The surface this antibody Fv covers on the archaeal sulfurtransferase TusB is a helical stretch of mixed nonpolar and acidic side chains, together with the strands and loops beside it. Nothing here was tested at the bench: the structures and all effects on binding are a model's predictions.

The target sequence is: MPKSAFIILKSPQELDPTHTMKRFADSKDASAILLEDGVYQALVDGPSRKLKESAHEVLVSKEDLEARGFGPSDLKAGSAVEYADIVDCIMERTERTITV

The starting design is: VH: EVQLVESGGGLVKPGGSLKLSCAASGFTVSEYHMSWVRQSPEKRLEWVATIVRKTGKTYYPDSVKGRFTISRDNAKNTLYLQMSSLRSDDTAIYYCTRLERKTKGFDYWGQGTILTVSS VL: DIVVTQSPKFMSTSAGDRVSITCKARQDIHNFFNWYQQKPGQSPKLLIYRASLRHTGVPDRFTGSGSGTDFTLTISSVQSEDVADYFCQQIPGPRITFGAGTKLELK

This is the structural model for those sequences.
Amino acid sequence: MPKSAFIILKSPQELDPTHTMKRFADSKDASAILLEDGVYQALVDGPSRKLKESAHEVLVSKEDLEARGFGPSDLKAGSAVEYADIVDCIMERTERTITV
Amino acid sequence: EVQLVESGGGLVKPGGSLKLSCAASGFTVSEYHMSWVRQSPEKRLEWVATIVRKTGKTYYPDSVKGRFTISRDNAKNTLYLQMSSLRSDDTAIYYCTRLERKTKGFDYWGQGTILTVSS
Amino acid sequence: DIVVTQSPKFMSTSAGDRVSITCKARQDIHNFFNWYQQKPGQSPKLLIYRASLRHTGVPDRFTGSGSGTDFTLTISSVQSEDVADYFCQQIPGPRITFGAGTKLELK
């Protein structure tokens, strides 16, 4: 399966992104990119565990995390990253990008 | 000062080949994603190739895939576009540009070099 | 490849007017979206990146807005030096598409 970046924009209350992720990539081939309310996926125990099982890396927008009153130490999965790190993931480590 | 200077354009008959060059200064080509974008006589912009920083992975739209090859020579700090099986609708100004990581935008463009494909 | 639809194709306006150019993506692309300006006889220049951020040196009268599928470039008070072609660009992944362009002229 192609290495895929999954752009996750919605909170755990809105959707479970791991259903789509599993359909299009094995975990070793999946990068999760959390933007907007998607950052909440990495702030809650259950959703965070599912993401870690479904992707080999989880990138969380530092800007969006901080806009919602959280910091890197609040994350239960992934790393807080800058926009340039997200661009690197899309361009360098993946072959396609899927918005969930 | 960042500069991109394209060269190698000219008049080519259909079915012909041509290699464009883009000399870069003020930055290291291999540290950026580099692209070619062409502009038709009708002023439409079309992306035609990207080479990814460091890895050298390449991407092409279907319109040129299999006919065009982007490459770079890091020692000369130069980007290339090898074009083959040229058609009249490849006639355009060809720009070299770089993709800035912090914006995901083309922040510097060369002046362009003109390719004309005509009988 | 993913289509982005830009409108209008042509716009004729008076200096000082407020104008808007729109682009529509077929899928939600978050803010992976840029605007370029091309003045007569020049190469394109990056104007707006990440849907709404002005590139260095871009005057305040240029405003980008929108996210997801609908994007707008607004010029709040058109100046004579704004006569140009304007292009939107979507870049949600490694593949890139431009809108068809909008030619802005003064009456």

Numbering runs sequentially along each chain, rather than by an antibody scheme. Each trial modifies the running best, initially the starting design.

What's the verdict on light-chain H30->N/R50->T? Strongly unfavourable, with much weaker predicted binding. In CDR-L1, H30 lies against target L9, L35 and E36 and hydrogen-bonds to E36, while R50 in CDR-L2 forms a salt bridge with target E63 and rests on Y83. The variant has no reliable modelled placement, so its contacts cannot be read. Losing both a ring and a positive charge may be too costly, but their shares cannot be separated.

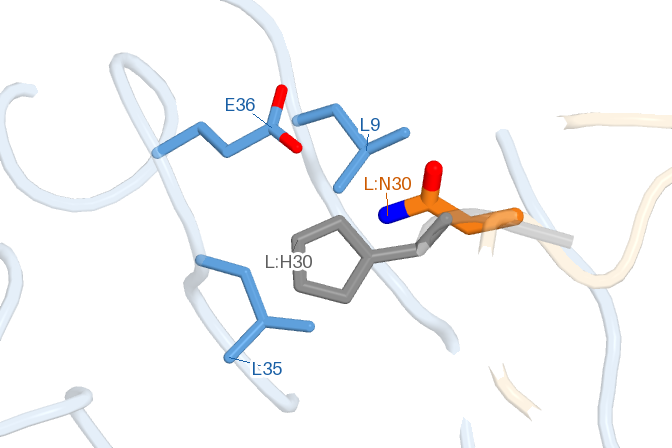
Light-chain H30->N is shown near target L9, L35 and E36, with the old side chain gray, the new one orange and the target's residues blue. Here and below, any dashes link polar atoms that lie close in one sampled model; some don't hold up in repeat predictions, and the text doesn't count them.

What would you predict heavy-chain V52->I/R101->Y does to target engagement? Probably much weaker engagement. V52 in CDR-H2 sits against target M91 and E92, and R101 in CDR-H3 lies on target A84 and pairs with D88. Isoleucine adds bulk, and tyrosine replaces a flexible cation with a rigid, neutral ring. Either could disturb the fit, but the model again finds no trustworthy arrangement to inspect.

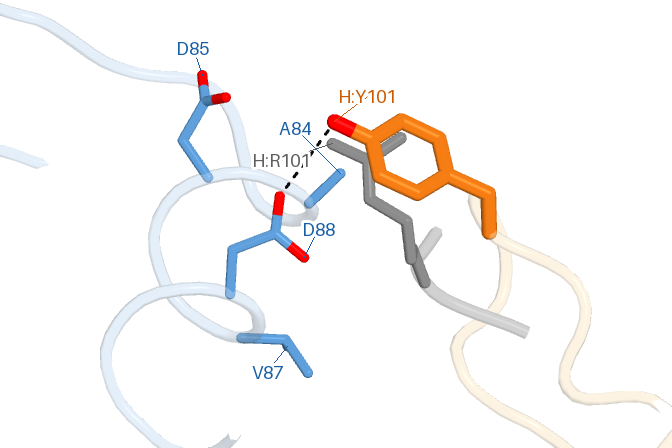
Heavy-chain R101->Y is shown near target A84, D85, V87 and D88.

How would you characterise the impact of heavy-chain H33->Y/L99->A on the bound state? The modelled state is about as stable, so the running best stands. Tyrosine in CDR-H1 keeps histidine's contacts with target M91 and E92, reaches V87 and hydrogen-bonds to D88, while the CDR-H2 backbone gains bonds to target E92. Alanine in CDR-H3, however, loses leucine's hold on target M91. Gain and loss may cancel.

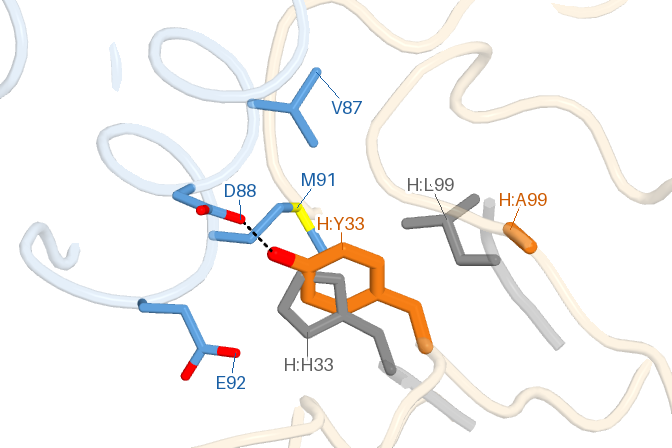
Heavy-chain H33->Y/L99->A is shown with target V87, D88, M91 and E92.

Does heavy-chain V52->L / light-chain P94->G compromise recognition of the target? Yes, predicted recognition is severely compromised. The leucine touches target E92 but not M91, and glycine in CDR-L3 gives up proline's contact with M91, merely brushing target I90. Heavy-chain Y59 also loses its bonds to the target backbone. Glycine removes both nonpolar surface and backbone rigidity, a plausible cause, although it is not tested alone.

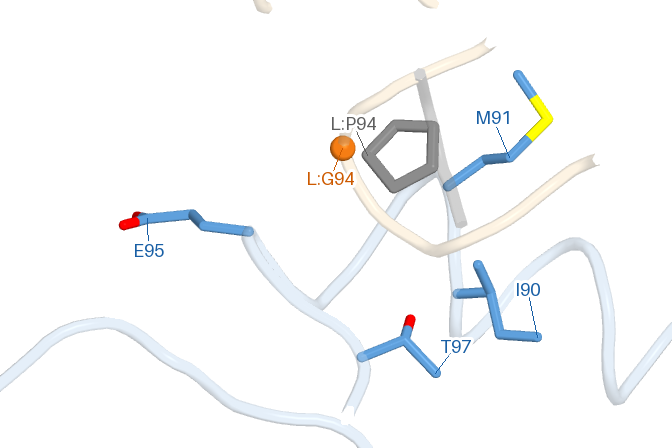
Light-chain P94->G is shown near target I90, M91, E95 and T97.

What's the verdict on heavy-chain R101->K / light-chain F32->Y? Neutral, with predicted binding about unchanged and the running best retained. Lysine loses arginine's salt bridge to target D88 and only grazes A84. In CDR-L1, phenylalanine contacts target I7, Y83 and I90, whereas tyrosine contacts L35 and Y83. New CDR-H3 contacts with target Y83 may compensate, and this salt bridge appears dispensable.

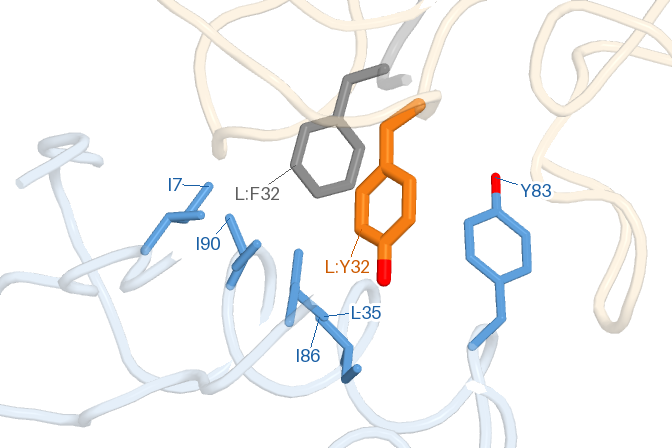
Light-chain F32->Y is shown among target I7, L35, Y83, I86 and I90.

What do you expect from heavy-chain V52->T / light-chain R50->V for target engagement? Probably weaker engagement. Threonine preserves valine's contacts with target M91 and E92 and adds a hydrogen bond to E92, but heavy-chain R53 loses its salt bridge there. The new light-chain valine still meets target Y83 yet cannot pair with E63. The extra hydrogen bonding seemingly fails to repay the lost charge pairing.

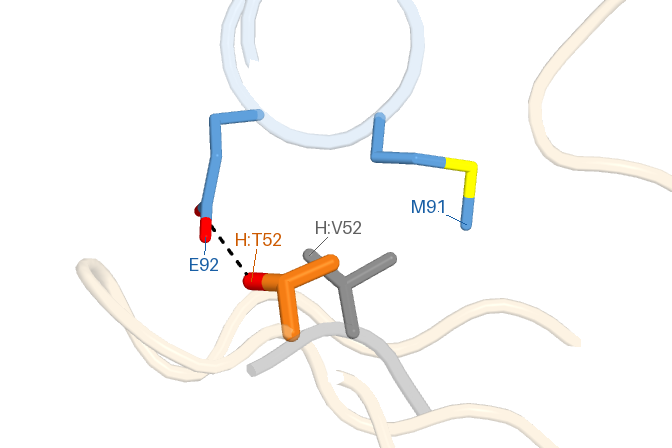
Heavy-chain V52->T is shown beside target M91 and E92.

How does heavy-chain K104->R / light-chain P92->S affect the bound state? It is predicted to be destabilised. Arginine in CDR-H3 extends lysine's contact with target V87 to I90. In CDR-L3, where proline only skims target I90 and T97, serine makes a backbone hydrogen bond to T97. Heavy-chain L99 loses target M91. These contacts do not clearly explain the decline, though a bulky charged group may sit poorly on nonpolar side chains.

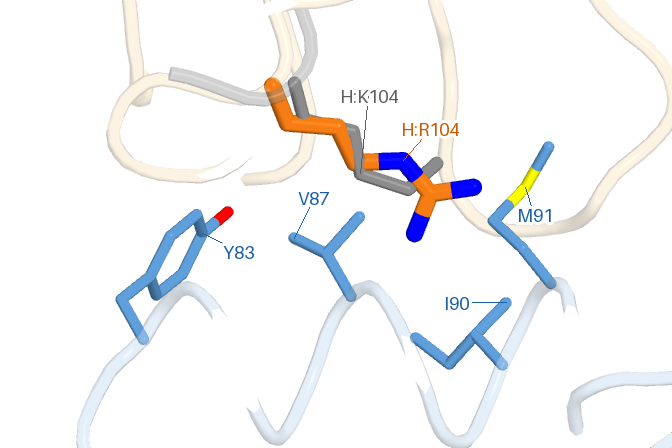
Heavy-chain K104->R is shown near target Y83, V87, I90 and M91.

Does heavy-chain H33->Y/K104->F compromise recognition? No, predicted recognition improves, and this becomes the running best. Tyrosine retains the contacts with target M91 and E92 and hydrogen-bonds to D88 and E92. Phenylalanine covers target V87, I90 and M91, where lysine meets only V87. CDR-H2 trades its salt bridge to target E92 for hydrogen bonds. An uncharged ring should suit this greasy helix face, but the credit belongs to the pair.

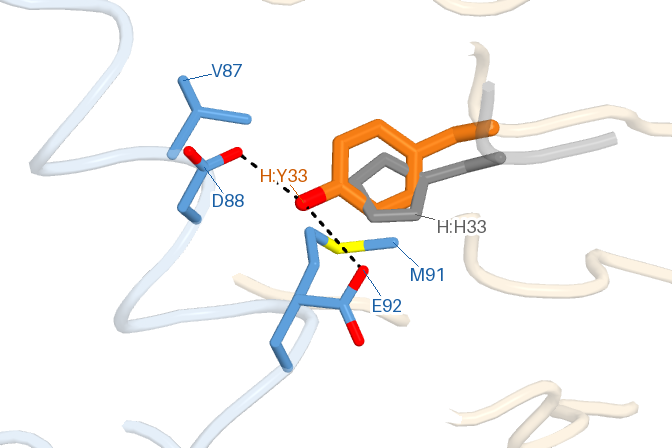
Heavy-chain H33->Y is shown with target V87, D88, M91 and E92.

What's your verdict on heavy-chain Y59->N/L99->Y? Unfavourable, with weaker predicted binding. Y59 in CDR-H2 hydrogen-bonds to the backbone of target M91 and T94, while the shorter asparagine hardly reaches M91. The CDR-H3 tyrosine swaps leucine's faint touch on target M91 for an equally faint one on V87. Heavy-chain F104 also loses target I90, so the cost may partly lie in displacing neighbours.

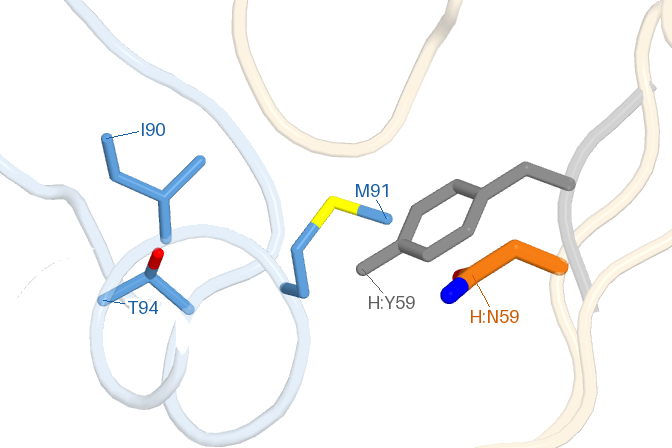
Heavy-chain Y59->N is shown near target I90, M91 and T94.

What consequence do you predict from heavy-chain V52->L / light-chain P92->F? Probably stronger engagement, and both substitutions join the running best. Leucine keeps valine's contacts with target M91 and E92. Where proline scarcely reaches target T97, phenylalanine spreads across the strand residues I7, T97, I98 and T99. Covering this surface is the likeliest source of the gain, though it is not isolated. Heavy-chain Y59 loses its bonds to the target backbone, so they appear nonessential.

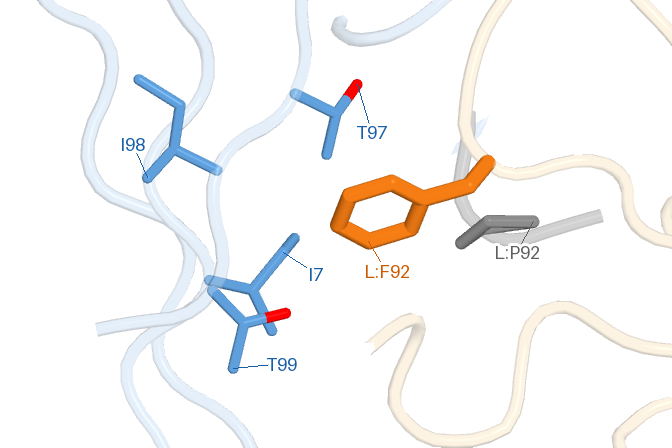
Light-chain P92->F is shown against target I7, T97, I98 and T99.

How would you describe the bound state after heavy-chain Y33->L/R53->A? It is greatly destabilised in the model. Leucine keeps target M91 but loses tyrosine's hydrogen bonds to D88 and E92. Alanine in CDR-H2 retains the backbone bond to target E92 while forfeiting arginine's salt bridge to D88. Together they probably leave these acids short of the polar partners that offset the cost of shedding water.

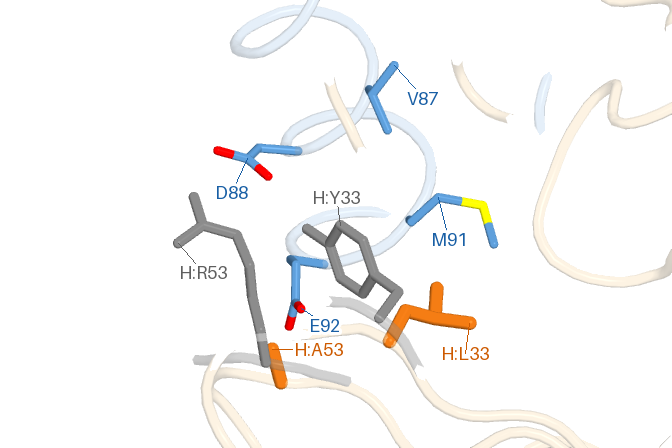
Heavy-chain Y33->L/R53->A is shown with target V87, D88, M91 and E92.

Is recognition compromised by heavy-chain L99->V/F104->Y? Yes, it is predicted to weaken. Valine loses leucine's marginal contact with target M91. Tyrosine keeps phenylalanine's contacts with target Y83, V87 and M91 but loses I90, and heavy-chain T55 drops its backbone bond to target E92. The added hydroxyl may fit this nonpolar patch poorly, although the smaller valine could contribute too.

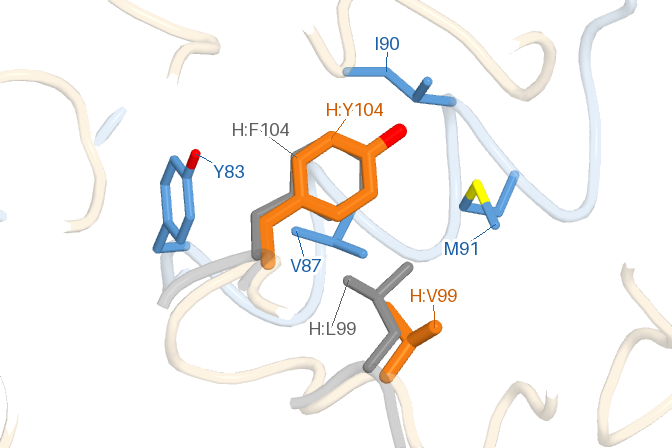
Heavy-chain L99->V/F104->Y is shown with target Y83, V87, I90 and M91.

What's the verdict on heavy-chain R101->N / light-chain R50->K? Neutral: predicted binding holds, and the running best stays. Asparagine still meets target A84, adds V87 and replaces the salt bridge to D88 with a hydrogen bond. Lysine reproduces arginine's pairing with target E63 and its contact with Y83. This suggests that a neutral donor can serve at the heavy-chain site, and either cation at the light-chain site.

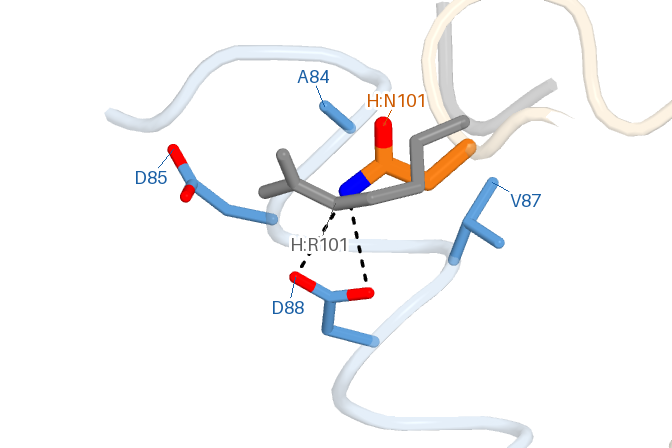
Heavy-chain R101->N is shown near target A84, D85, V87 and D88.

What would you predict for engagement with heavy-chain L52->F / light-chain F32->I? Probably weaker engagement. The new phenylalanine contacts target M91 and E92 as leucine does, but neighbouring heavy-chain R53 and K54 lose their backbone bonds to E92. Isoleucine only skims target I7, Y83 and I90 and misses L35, all of which the light-chain ring covers. One site may now be crowded and the other underfilled.

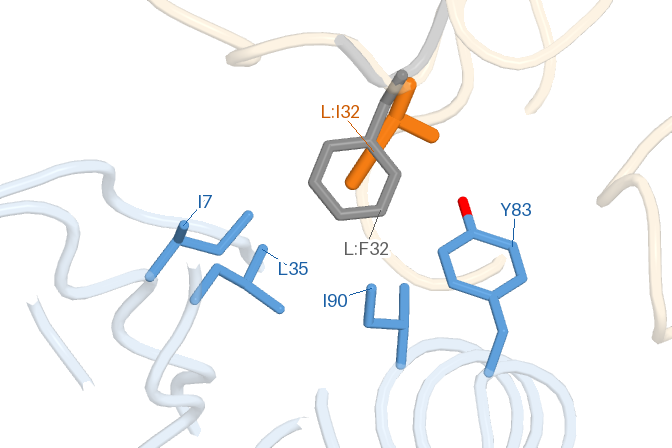
Light-chain F32->I is shown among target I7, L35, Y83 and I90.

How would you characterise the impact of heavy-chain T55->S / light-chain F33->L? The modelled bound state is essentially unaltered, and neither substitution is kept. Serine in CDR-H2 preserves threonine's backbone and side-chain bonds to target E92, suggesting that the methyl group matters little. The CDR-L1 position makes no lasting target contact with either residue. Its neighbour, light-chain F32, loses target L35 and Y83 without evident net cost.

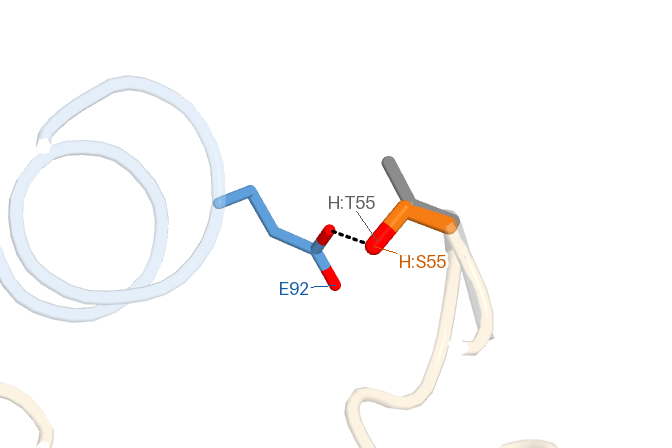
Heavy-chain T55->S is shown beside target E92.

Does light-chain D28->Y/F92->T compromise recognition? Yes, according to the prediction. In CDR-L1, tyrosine keeps the contact with target T99 and adds L9, but loses the backbone hydrogen bond to T99. Threonine exchanges phenylalanine's broad coverage of target I7, T97, I98 and T99 for a backbone bond to T97. As with serine here earlier, a small polar residue seems a poor match for this surface, though neither is tested alone.

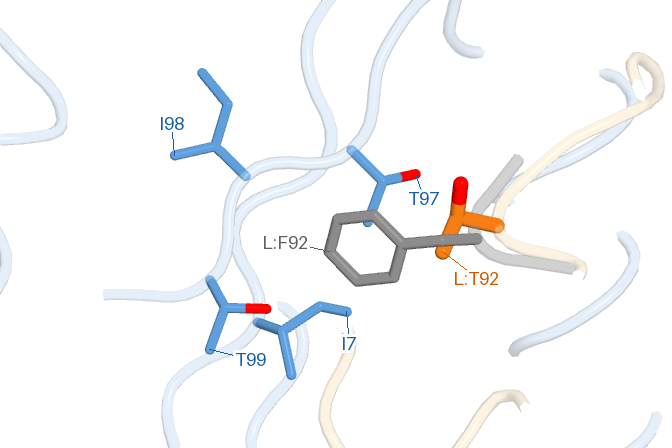
Light-chain F92->T is shown near target I7, T97, I98 and T99.

What's the verdict on light-chain H30->Q/L53->I? Unfavourable, with weaker binding expected. Glutamine keeps histidine's contact with target L9 but hydrogen-bonds to E36 instead of lying against it. Neither leucine nor isoleucine in CDR-L2 steadily touches the target. A flat ring may fit better than a flexible amide, but the contacts leave the cause uncertain.

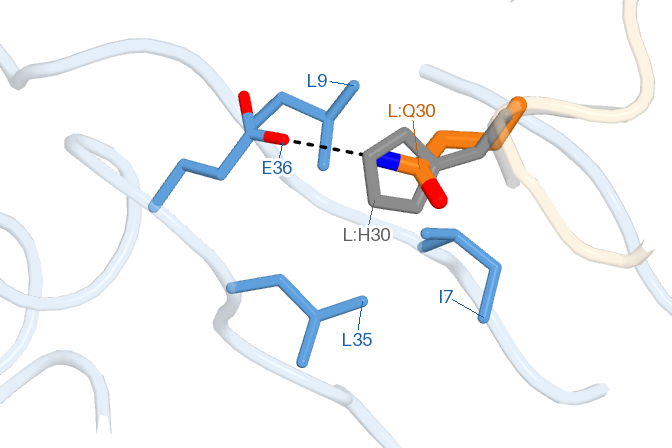
Light-chain H30->Q is shown near target I7, L9, L35 and E36.

The best design overall carries heavy-chain H33->Y/V52->L/K104->F and light-chain P92->F. It is predicted to bind far better than the start, with a confidently modelled interface.

Its sequence is: VH: EVQLVESGGGLVKPGGSLKLSCAASGFTVSEYYMSWVRQSPEKRLEWVATILRKTGKTYYPDSVKGRFTISRDNAKNTLYLQMSSLRSDDTAIYYCTRLERKTFGFDYWGQGTILTVSS VL: DIVVTQSPKFMSTSAGDRVSITCKARQDIHNFFNWYQQKPGQSPKLLIYRASLRHTGVPDRFTGSGSGTDFTLTISSVQSEDVADYFCQQIFGPRITFGAGTKLELK

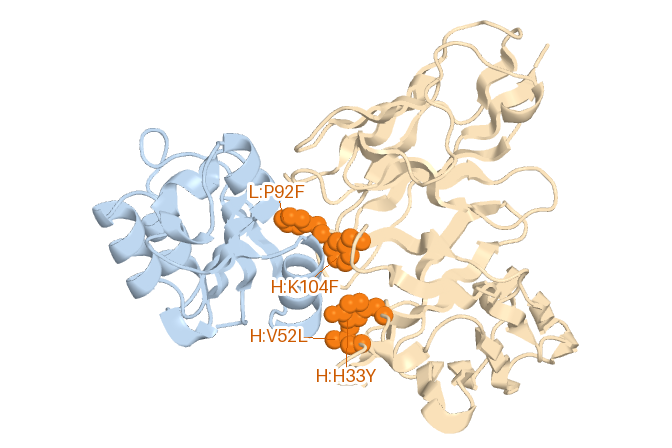
The whole final complex is shown with the target pale blue, the binder pale orange and the side chains that differ from the start as orange spheres.

For this target, the predictions favour aromatic cover over nonpolar surface. Heavy-chain F104 lies on target Y83, V87, I90 and M91, light-chain F92 covers the strands around target I7 and T97 to T99, and light-chain F32 spans helix and strand, with tyrosine apparently tolerated there. Heavy-chain L52 and light-chain P94 flank target M91, while light-chain H30 rests on target L9 and E36.

The target's acids call for polar partners: heavy-chain Y33 and R53 for D88, that tyrosine and the CDR-H2 backbone and hydroxyl for E92, and arginine or lysine at light-chain 50 for E63. Heavy-chain 101 appears to accept arginine, lysine or asparagine.

Because the substitutions come in pairs, the cautions are inferences. The predictions argue against stripping those acids of partners, placing charge or a hydroxyl at heavy-chain 104, shrinking the rings at light-chain 32 and 92, replacing light-chain H30 with an amide, or putting glycine at light-chain 94. An added hydrogen bond is no guarantee of stronger predicted binding, especially when it costs close nonpolar contact.